# Refining an antibody against Nocardia EspC

The starting design is an antibody Fv that sits across two neighbouring surfaces of EspC, an excreted virulence factor of the type VII (ESX) system in Nocardia. The heavy chain lies against a patch of strands, while the light chain reaches over a loop to the helices beside it. All structures and effects described here come from a prediction model, and real binding may differ.

Target: MGISIAVQNQIHELVRSFHGPVATTLAEMALEAPTGTMLGGIHAYADTMFNSYQLTLLLDELSKTVTRNEREDEVVHVLREAARDAIDRHGYLWFSGD

Starting design: VH: EVQLVESGGGLVQPKGSLKLSCAASGFTFPSYAMNWVRQAPGKGLEWVARISKYFGNYVTYYADSVKDRFTISRDDSQSMLYLQMNNLKTEDTAMYYCVRDKFDYWGQGTSVTVSS VL: DIQMTQSPASLSASVGETVTITCRASGNIYNALAWFQQKQGKSPQLLVYNADILEDGVPSRFSGSGSGTQYSLKINSLQPEDFGSYYCQHDFEDPVTFGGGTKLEIK

Predicted starting complex, target first:
Amino acid sequence: MGISIAVQNQIHELVRSFHGPVATTLAEMALEAPTGTMLGGIHAYADTMFNSYQLTLLLDELSKTVTRNEREDEVVHVLREAARDAIDRHGYLWFSGD
Amino acid sequence: EVQLVESGGGLVQPKGSLKLSCAASGFTFPSYAMNWVRQAPGKGLEWVARISKYFGNYVTYYADSVKDRFTISRDDSQSMLYLQMNNLKTEDTAMYYCVRDKFDYWGQGTSVTVSS
Amino acid sequence: DIQMTQSPASLSASVGETVTITCRASGNIYNALAWFQQKQGKSPQLLVYNADILEDGVPSRFSGSGSGTQYSLKINSLQPEDFGSYYCQHDFEDPVTFGGGTKLEIK
């Protein structure tokens, strides 16, 4: 169904969360992503957490990702903003799969 | 068939308290975030609160107009959603709706009137 | 917070006409936009979600469109049962907010 995105601070308190069509498109992108990529490491049917170091790897990967359409562009934009917010807080991104 | 049935509304004086209940059936209640939405007489819809699950813990969100006065809670074993309303104001007078996650199912509402 | 500005506030139309209701979001909501119909004395009913997907059972004369900050609900060939109030709503992030509503009346 979808992967919702939550920004956590350094002590795992919830700061922001994102829902709606971006969560659905993220799940599709994660399921289709190649094995070994950061994006492919986000579980569509379980929970996944990336620490700040993993988020720097995610940001680098996203900078090289060729998207197929506007909806994927929007997901990449939201992920980059969320990842930067989490890194700035020395925190985490939490991904909740259905 | 999904059903949401609110109860507990009534007349209450300003600064009083009231607890609303919503009985849910026809779906796997623990798997869904839940919302309260209200509508003052003759006015539009106003979202009040949401409760969702995050790592087995409940996370709650509130509209600024009710923050620190209202508490949303749930009992997943009984499929119940609650709204504890404290320090009520005349502005809280409204029909209160229990609403599932993506706003696809709404209860019929319970009426709250705050009047001296 | 993201605010929804809905227009018009009221609209008179005849059966058979086509009408359009619009919503503007104060920030990008990435198509996390729903439309609701509320008939007098009743609970709101979901019509459209994710900007352009019709809820099951909603007649095809209803359609949603838009992206970014601009969204519309179009009702083709109005029927007597379509008169009532309409609300847009975003659910991109908390707080969830609704538009001010549009009252659609028979001319």

Numbering runs sequentially along each chain. Antibody residues are marked heavy or light, and all others belong to the target.

In CDR-H2, heavy Tyr54 rests against target Ala6, Gln8, Leu14 and Trp94 and hydrogen bonds to Gln8. Heavy Phe55 meets Asp47 and Trp94, heavy Val59 and Tyr61 flank Leu14, and heavy Tyr61 also hydrogen bonds to Ser17.

Light Tyr30 lies across target Val22, Glu74 and Val78, and light Asn31 and Asn50 sit against Pro21. In CDR-L3, light Phe92 meets Phe18 and makes a backbone-to-backbone hydrogen bond with His19, while light Glu93 forms a salt bridge with Arg16.

## Trial 1: light Y30G, N31V and N50Y

These substitutions replace light Tyr30, on the target helices, and the two light asparagines at target Pro21. Together they are predicted to destabilize the complex severely.

The model cannot place the variant with confidence. Glycine gives up the whole ring, and tyrosine may crowd the proline, but either explanation is an inference. The starting design remains the running best.

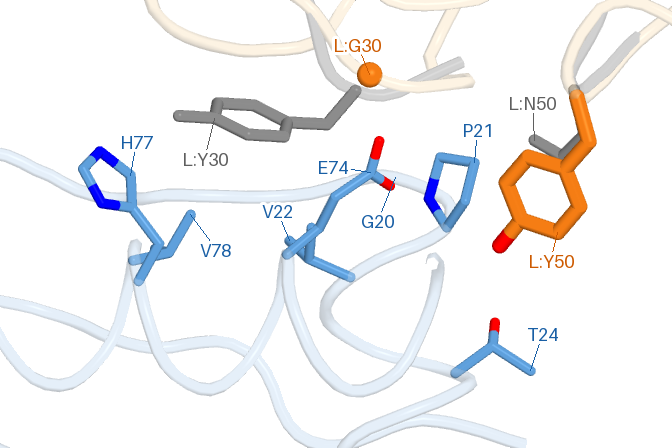
Light Y30G and N50Y, overlaid on the earlier pose near target Pro21, Val22, Glu74 and Val78, with old side chains gray, new ones orange and target residues blue. Dashes in these pictures mark polar contacts in a single prediction; the text counts only contacts that most of the models share.

## Trial 2: heavy S52F and F55M

Heavy Ser52 has no consistent contact, and heavy Phe55 touches target Asp47 and Trp94. The pair yields a binder predicted to grip the target more firmly, and both substitutions are carried forward.

Heavy Phe52 now reaches Leu14, while heavy Met55 keeps Trp94 and lets go of Asp47. Heavy Tyr54 loses Trp94, and heavy Tyr61 loses Leu14. Covering the leucine with a nonpolar ring plausibly outweighs these losses, though the two substitutions share the credit.

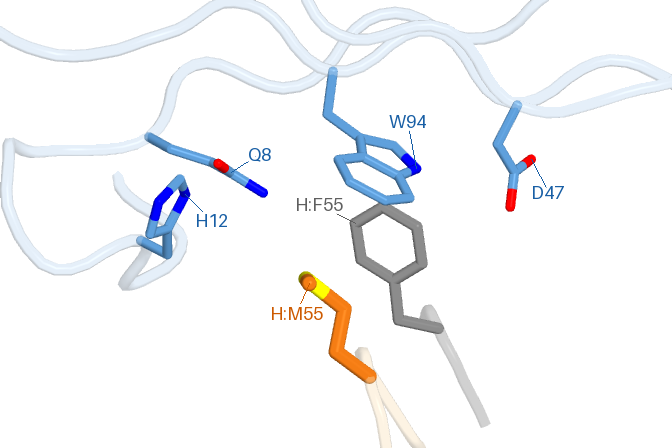
Heavy F55M with target Gln8, His12, Asp47 and Trp94.

## Trial 3: light N31F and A32T

Light Asn31 sits against target Pro21, and light Ala32 grazes His19, Gly20 and Pro21. This variant is expected to bind far more weakly than the running best.

No reliable pose emerges. Both side chains grow, and there may be little room for a rigid ring and a branched threonine so near the target backbone.

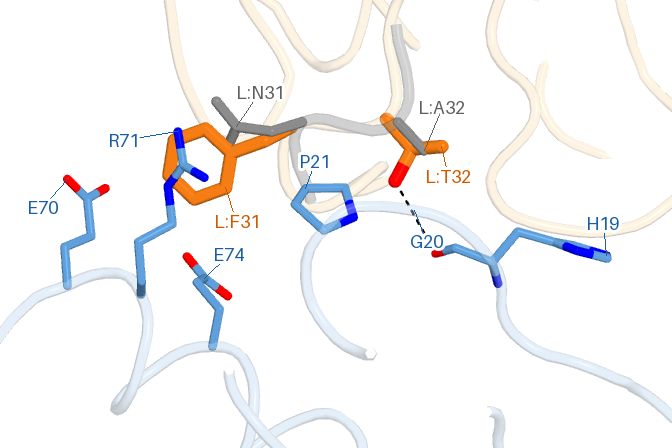
Light N31F and A32T near target His19, Gly20, Pro21 and Glu74.

## Trial 4: light Y30H and N50L

Light Tyr30 covers target Val22, Glu74 and Val78, and light Asn50 borders Pro21. The computed outcome is a much less stable complex.

The binding mode becomes uncertain. Histidine is smaller and more polar than tyrosine and may cover the valines poorly, although the leucine could equally be responsible.

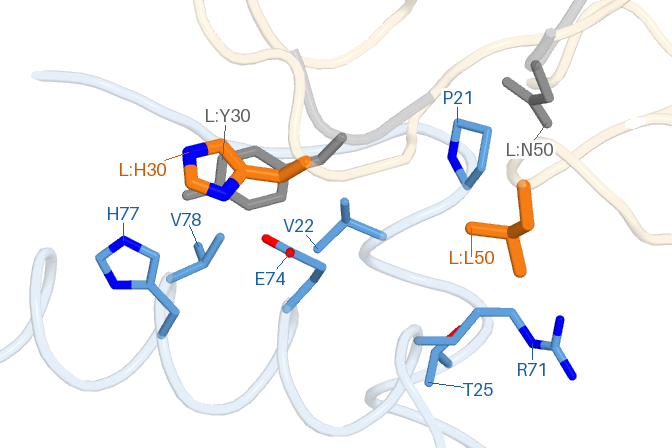
Light Y30H and N50L near target Pro21, Val22, Glu74 and Val78.

## Trial 5: heavy R50A, light Y30W and F92Y

Heavy Arg50 brushes target His19, and light Tyr30 lies on the helices. Light Phe92 touches Phe18 and, in the running best, Val78, besides its backbone bond to His19. The modelled grip is far less firm.

The variant has no dependable placement, even though both light positions stay aromatic. Their added bulk may not fit, or removing the arginine may disturb the neighbouring loops.

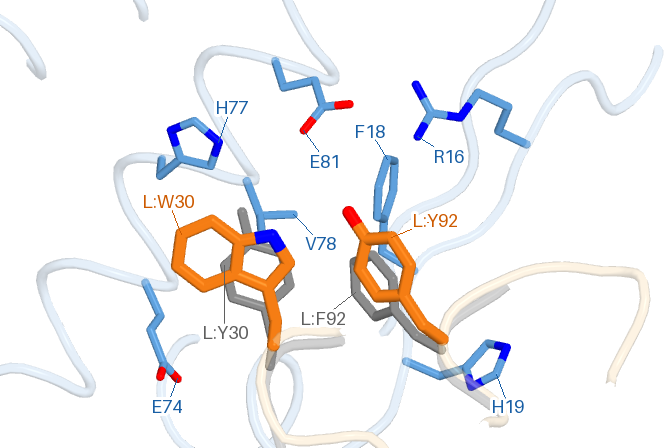
Light Y30W and F92Y near target Phe18, His19, Glu74 and Val78.

## Trial 6: heavy Y58S and K102N, light N31R

Neither heavy Tyr58 nor heavy Lys102 holds a steady contact, while light Asn31 touches target Pro21. This binder is predicted to bind more strongly and becomes the running best, with all three substitutions.

Light Arg31 keeps Pro21, extends along Arg71 and forms a salt bridge with Glu74. That bridge probably compensates for the nearby positive charge of Arg71. The new heavy residues stay clear of the target, so the arginine is the likeliest contributor, though it is not tested alone.

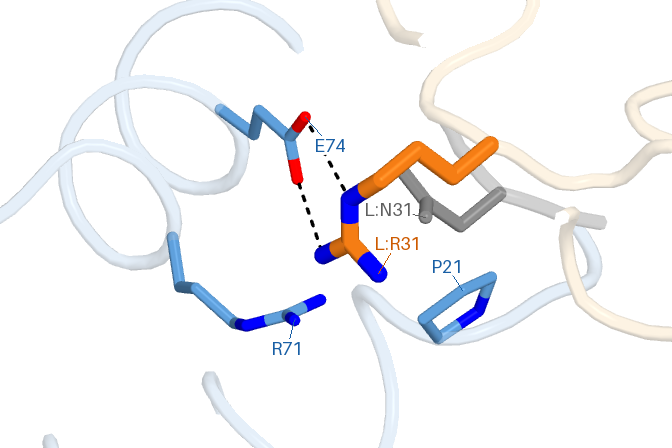
Light N31R with target Pro21, Arg71 and Glu74.

## Trial 7: light Y30T, A32T and F92L

Light Tyr30 now touches target His77 as well as Val22, Glu74 and Val78. Light Ala32 skims the loop around Gly20, and light Phe92 spans Phe18 and Val78. Replacing them is predicted to destabilize the complex greatly.

The model settles on no trustworthy pose. Both rings flanking Val78 are gone, and the smaller side chains probably leave that surface poorly covered.

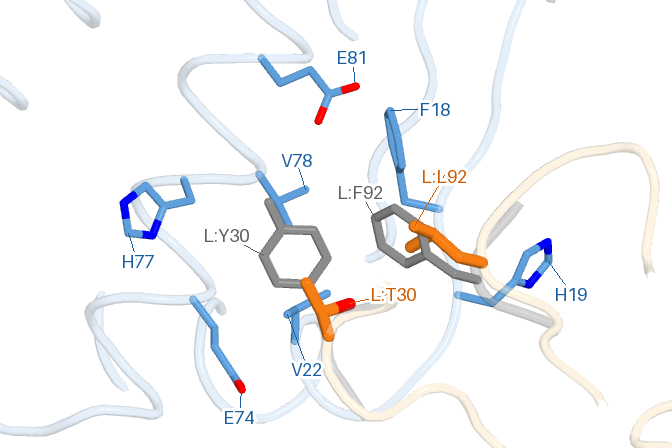
Light Y30T and F92L, overlaid on the earlier pose near target Phe18, Val22, His77 and Val78.

## Trial 8: light D91T and E93L

Light Asp91 only grazes target His19, whereas light Glu93 pairs with Arg16. The result is a binder expected to hold the target less firmly than the running best.

Light Thr91 still just brushes His19. Light Leu93 finds Phe18, but the salt bridge is gone, as is a hydrogen bond from light Ser67 to target Glu70. The new nonpolar contact apparently does not repay the polar ones.

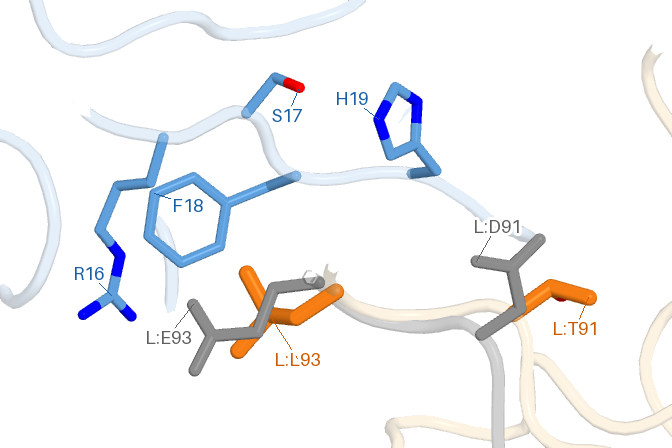
Light E93L and D91T with target Arg16, Phe18 and His19.

## Trial 9: heavy Y54I, light R31S and D52G

Heavy Tyr54 touches target Ala6, Leu14 and Trp94 and hydrogen bonds to Gln8. Light Arg31 bridges to Glu74 beside Pro21 and Arg71, and light Asp52 brushes Arg71. Predicted binding is much weaker.

Heavy Ile54 retains only Trp94, light Ser31 scarcely reaches Pro21, and light Gly52 has no lasting contact. Light Asp94 gains a hydrogen bond to Ser17, while light Ser67 loses its bond to Glu70. Shortening side chains at both ends of the interface likely explains the drop.

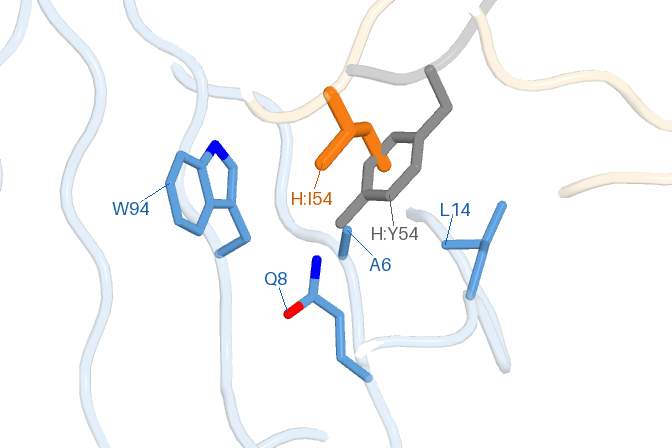
Heavy Y54I with target Ala6, Gln8, Leu14 and Trp94.

## Trial 10: heavy F52S and K53S, light R31N

Heavy Phe52 covers target Leu14, heavy Lys53 has no regular partner, and light Arg31 pairs with Glu74. In the model, this set sharply destabilizes the complex.

No convincing pose remains. Two substitutions restore starting residues, presumably forfeiting their gains. Yet the starting design docks with those residues, so the contacts alone do not explain so large an effect.

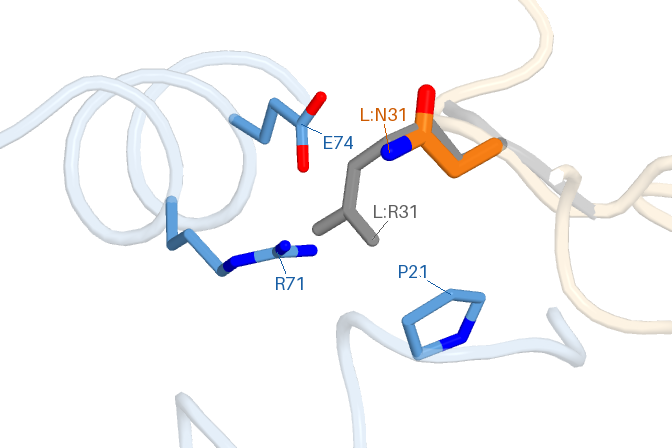
Light R31N, overlaid on the earlier pose near target Pro21, Arg71 and Glu74.

## Trial 11: heavy Y54P, light D52Y and F92R

Heavy Tyr54 lies on the target strands, light Asp52 is just within reach of Arg71, and light Phe92 sits against Phe18 and Val78. The predicted grip is far looser than that of the running best.

The model cannot position this variant reliably. Proline cannot supply the side-chain bond to Gln8 and may reshape CDR-H2, while arginine brings charge to a nonpolar patch.

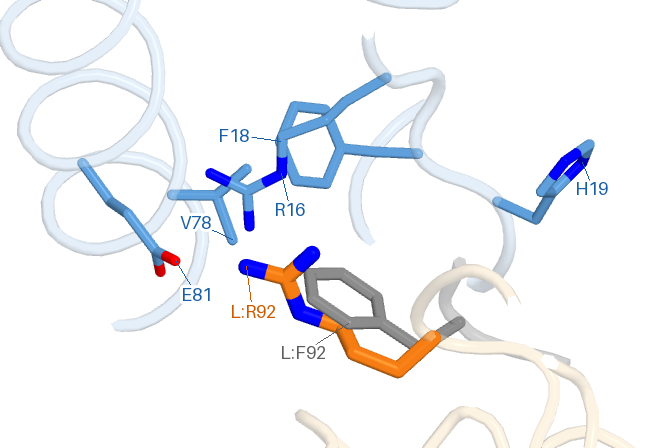
Light F92R, overlaid on the earlier pose near target Arg16, Phe18, His19 and Val78.

## Trial 12: light R31W, N50V and F92Y

Light Arg31 and Asn50 flank target Pro21, with the arginine also engaging Arg71 and Glu74, and light Phe92 meets Phe18 and Val78. This binder is computed to bind far more weakly.

Its pose is unresolved. Tryptophan cannot form the salt bridge, and F92Y appears again in a poorly placed variant, which casts suspicion on the added hydroxyl without isolating it.

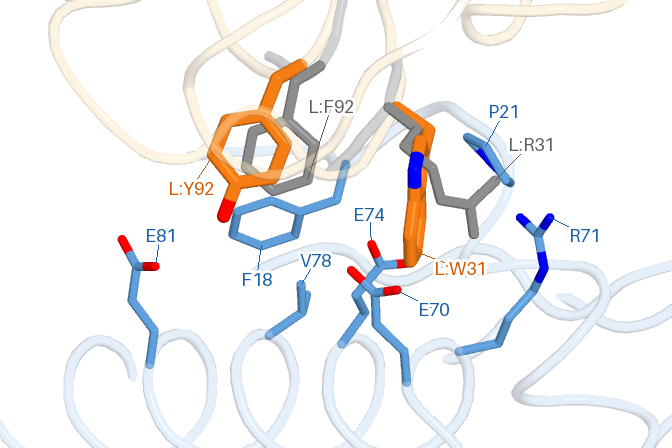
Light F92Y and R31W, overlaid on the earlier pose near target Phe18, Pro21, Glu74 and Val78.

## Trial 13: heavy Y32P and A33Y, light I53T

Heavy Tyr32, heavy Ala33 and light Ile53 all lack steady target contacts. Replacing them is predicted to stabilize the complex, and all three substitutions join the running best.

Heavy Tyr33 now lies against target His19 and hydrogen bonds to it, bringing CDR-H1 into the interface. This probably drives the gain, although heavy Pro32 and light Thr53, which stay off the target, could help indirectly.

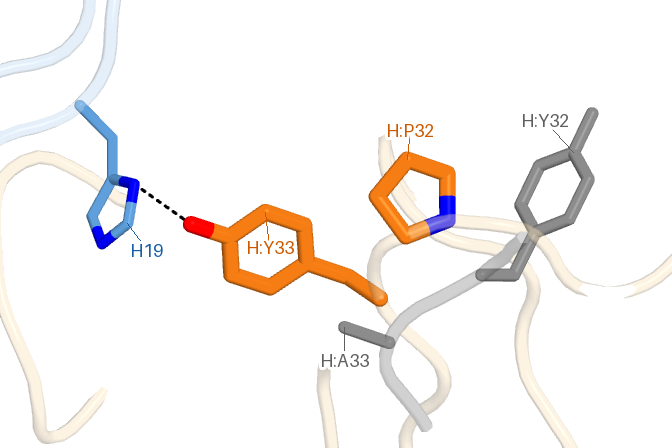
Heavy A33Y and Y32P with target His19.

## Trial 14: heavy R50I and V59I, light Y30F

Heavy Arg50 skims target His19, heavy Val59 touches Leu14, and light Tyr30 covers Val22, Glu74, His77 and Val78. This yields a binder with a far weaker predicted hold.

The docking is uncertain. Two of the changes are chemically modest, which might implicate the lost arginine, but every variant lacking heavy Arg50 also lacks light Tyr30, so their roles cannot be separated.

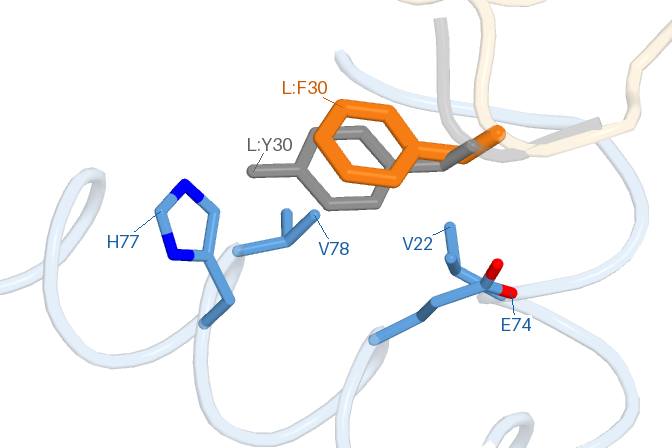
Light Y30F near target Val22, Glu74, His77 and Val78.

## Trial 15: heavy Y33F and F52P, light R31L

Heavy Tyr33 hydrogen bonds to target His19, heavy Phe52 covers Leu14, and light Arg31 touches Pro21 and Arg71 while pairing with Glu74. Binding is expected to be much weaker than for the running best.

Heavy Phe33 keeps His19 without the hydrogen bond, light Leu31 keeps only Pro21, and heavy Pro52 loses touch with the target. Heavy Tyr54 also loses Leu14 and its bond to Gln8, and heavy Met55 leaves Trp94, suggesting that proline distorts CDR-H2. Heavy Tyr61 regains Leu14 and light Asp94 bonds to Ser17, evidently without making up the difference.

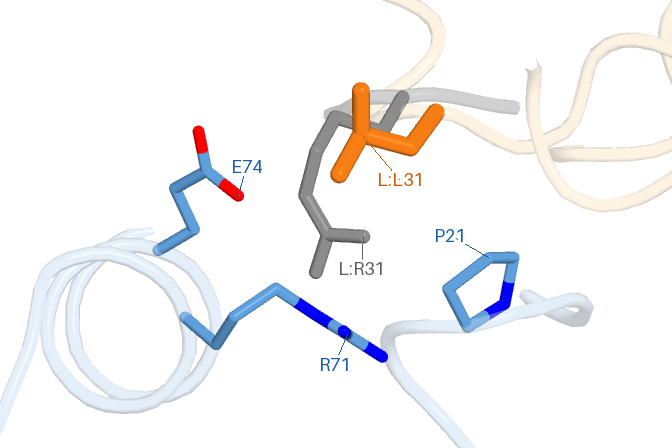
Light R31L with target Pro21, Arg71 and Glu74.

## Trial 16: heavy M55K, light Y30N and D91H

Heavy Met55 rests on target Trp94, light Tyr30 lies across the helices, and light Asp91 grazes His19 and Gly20. The modelled complex is strongly destabilized.

No credible pose is found. Two largely nonpolar contacts pass to charged or polar side chains, a plausible cause, though the histidine may contribute too.

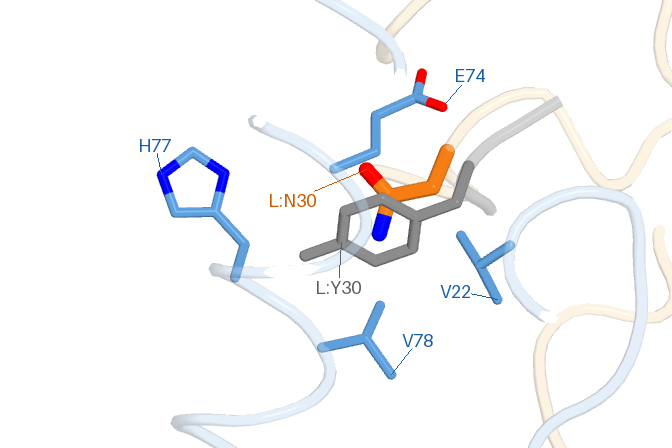
Light Y30N, overlaid on the earlier pose near target Val22, Glu74, His77 and Val78.

## The resulting design

The best design overall comes from trial 13. It carries heavy Y32P, A33Y, S52F, F55M, Y58S and K102N, with light N31R and I53T. It is predicted to bind far better than the starting design, and its interface is modelled with confidence.

Final design: VH: EVQLVESGGGLVQPKGSLKLSCAASGFTFPSPYMNWVRQAPGKGLEWVARIFKYMGNSVTYYADSVKDRFTISRDDSQSMLYLQMNNLKTEDTAMYYCVRDNFDYWGQGTSVTVSS VL: DIQMTQSPASLSASVGETVTITCRASGNIYRALAWFQQKQGKSPQLLVYNADTLEDGVPSRFSGSGSGTQYSLKINSLQPEDFGSYYCQHDFEDPVTFGGGTKLEIK

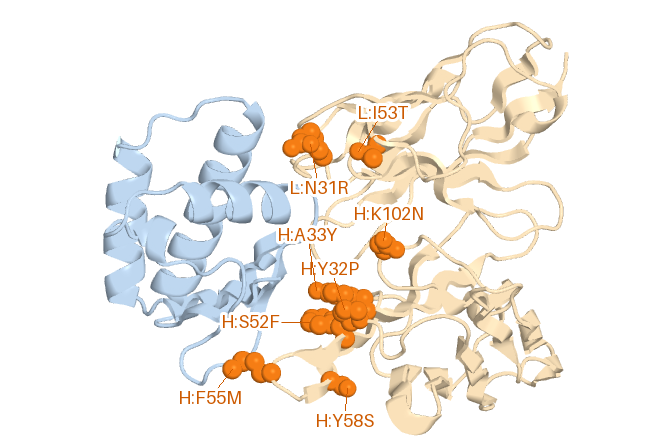
The whole final complex, with the target pale blue, the binder pale orange and side chains that differ from the start as orange spheres.

## What EspC wants from a binder

On the target strands and adjoining loop, the predictions favor nonpolar cover with well-placed hydrogen bonds. Heavy Phe52 and Val59 surround Leu14, heavy Met55 meets Trp94, and tyrosines at heavy 54 and 33 combine ring contacts with bonds to Gln8 and His19.

Toward the helices, they favor keeping light Tyr30 over Val22, His77 and Val78, light Phe92 against Phe18 and Val78, and small residues, light Ala32 and Asn50, near Pro21. Complementary charges complete the interface, with light Arg31 facing Glu74 and light Glu93 facing Arg16.

The predictions discourage giving up either salt bridge, putting proline at heavy 52 or 54, and replacing light Tyr30, light Phe92 or light Asn50, even conservatively in the case of the two rings. Because substitutions are always tested in groups, these are trends rather than verdicts on single residues. Each predicted gain keeps the light-chain rings and adds a contact from a position that had few or none.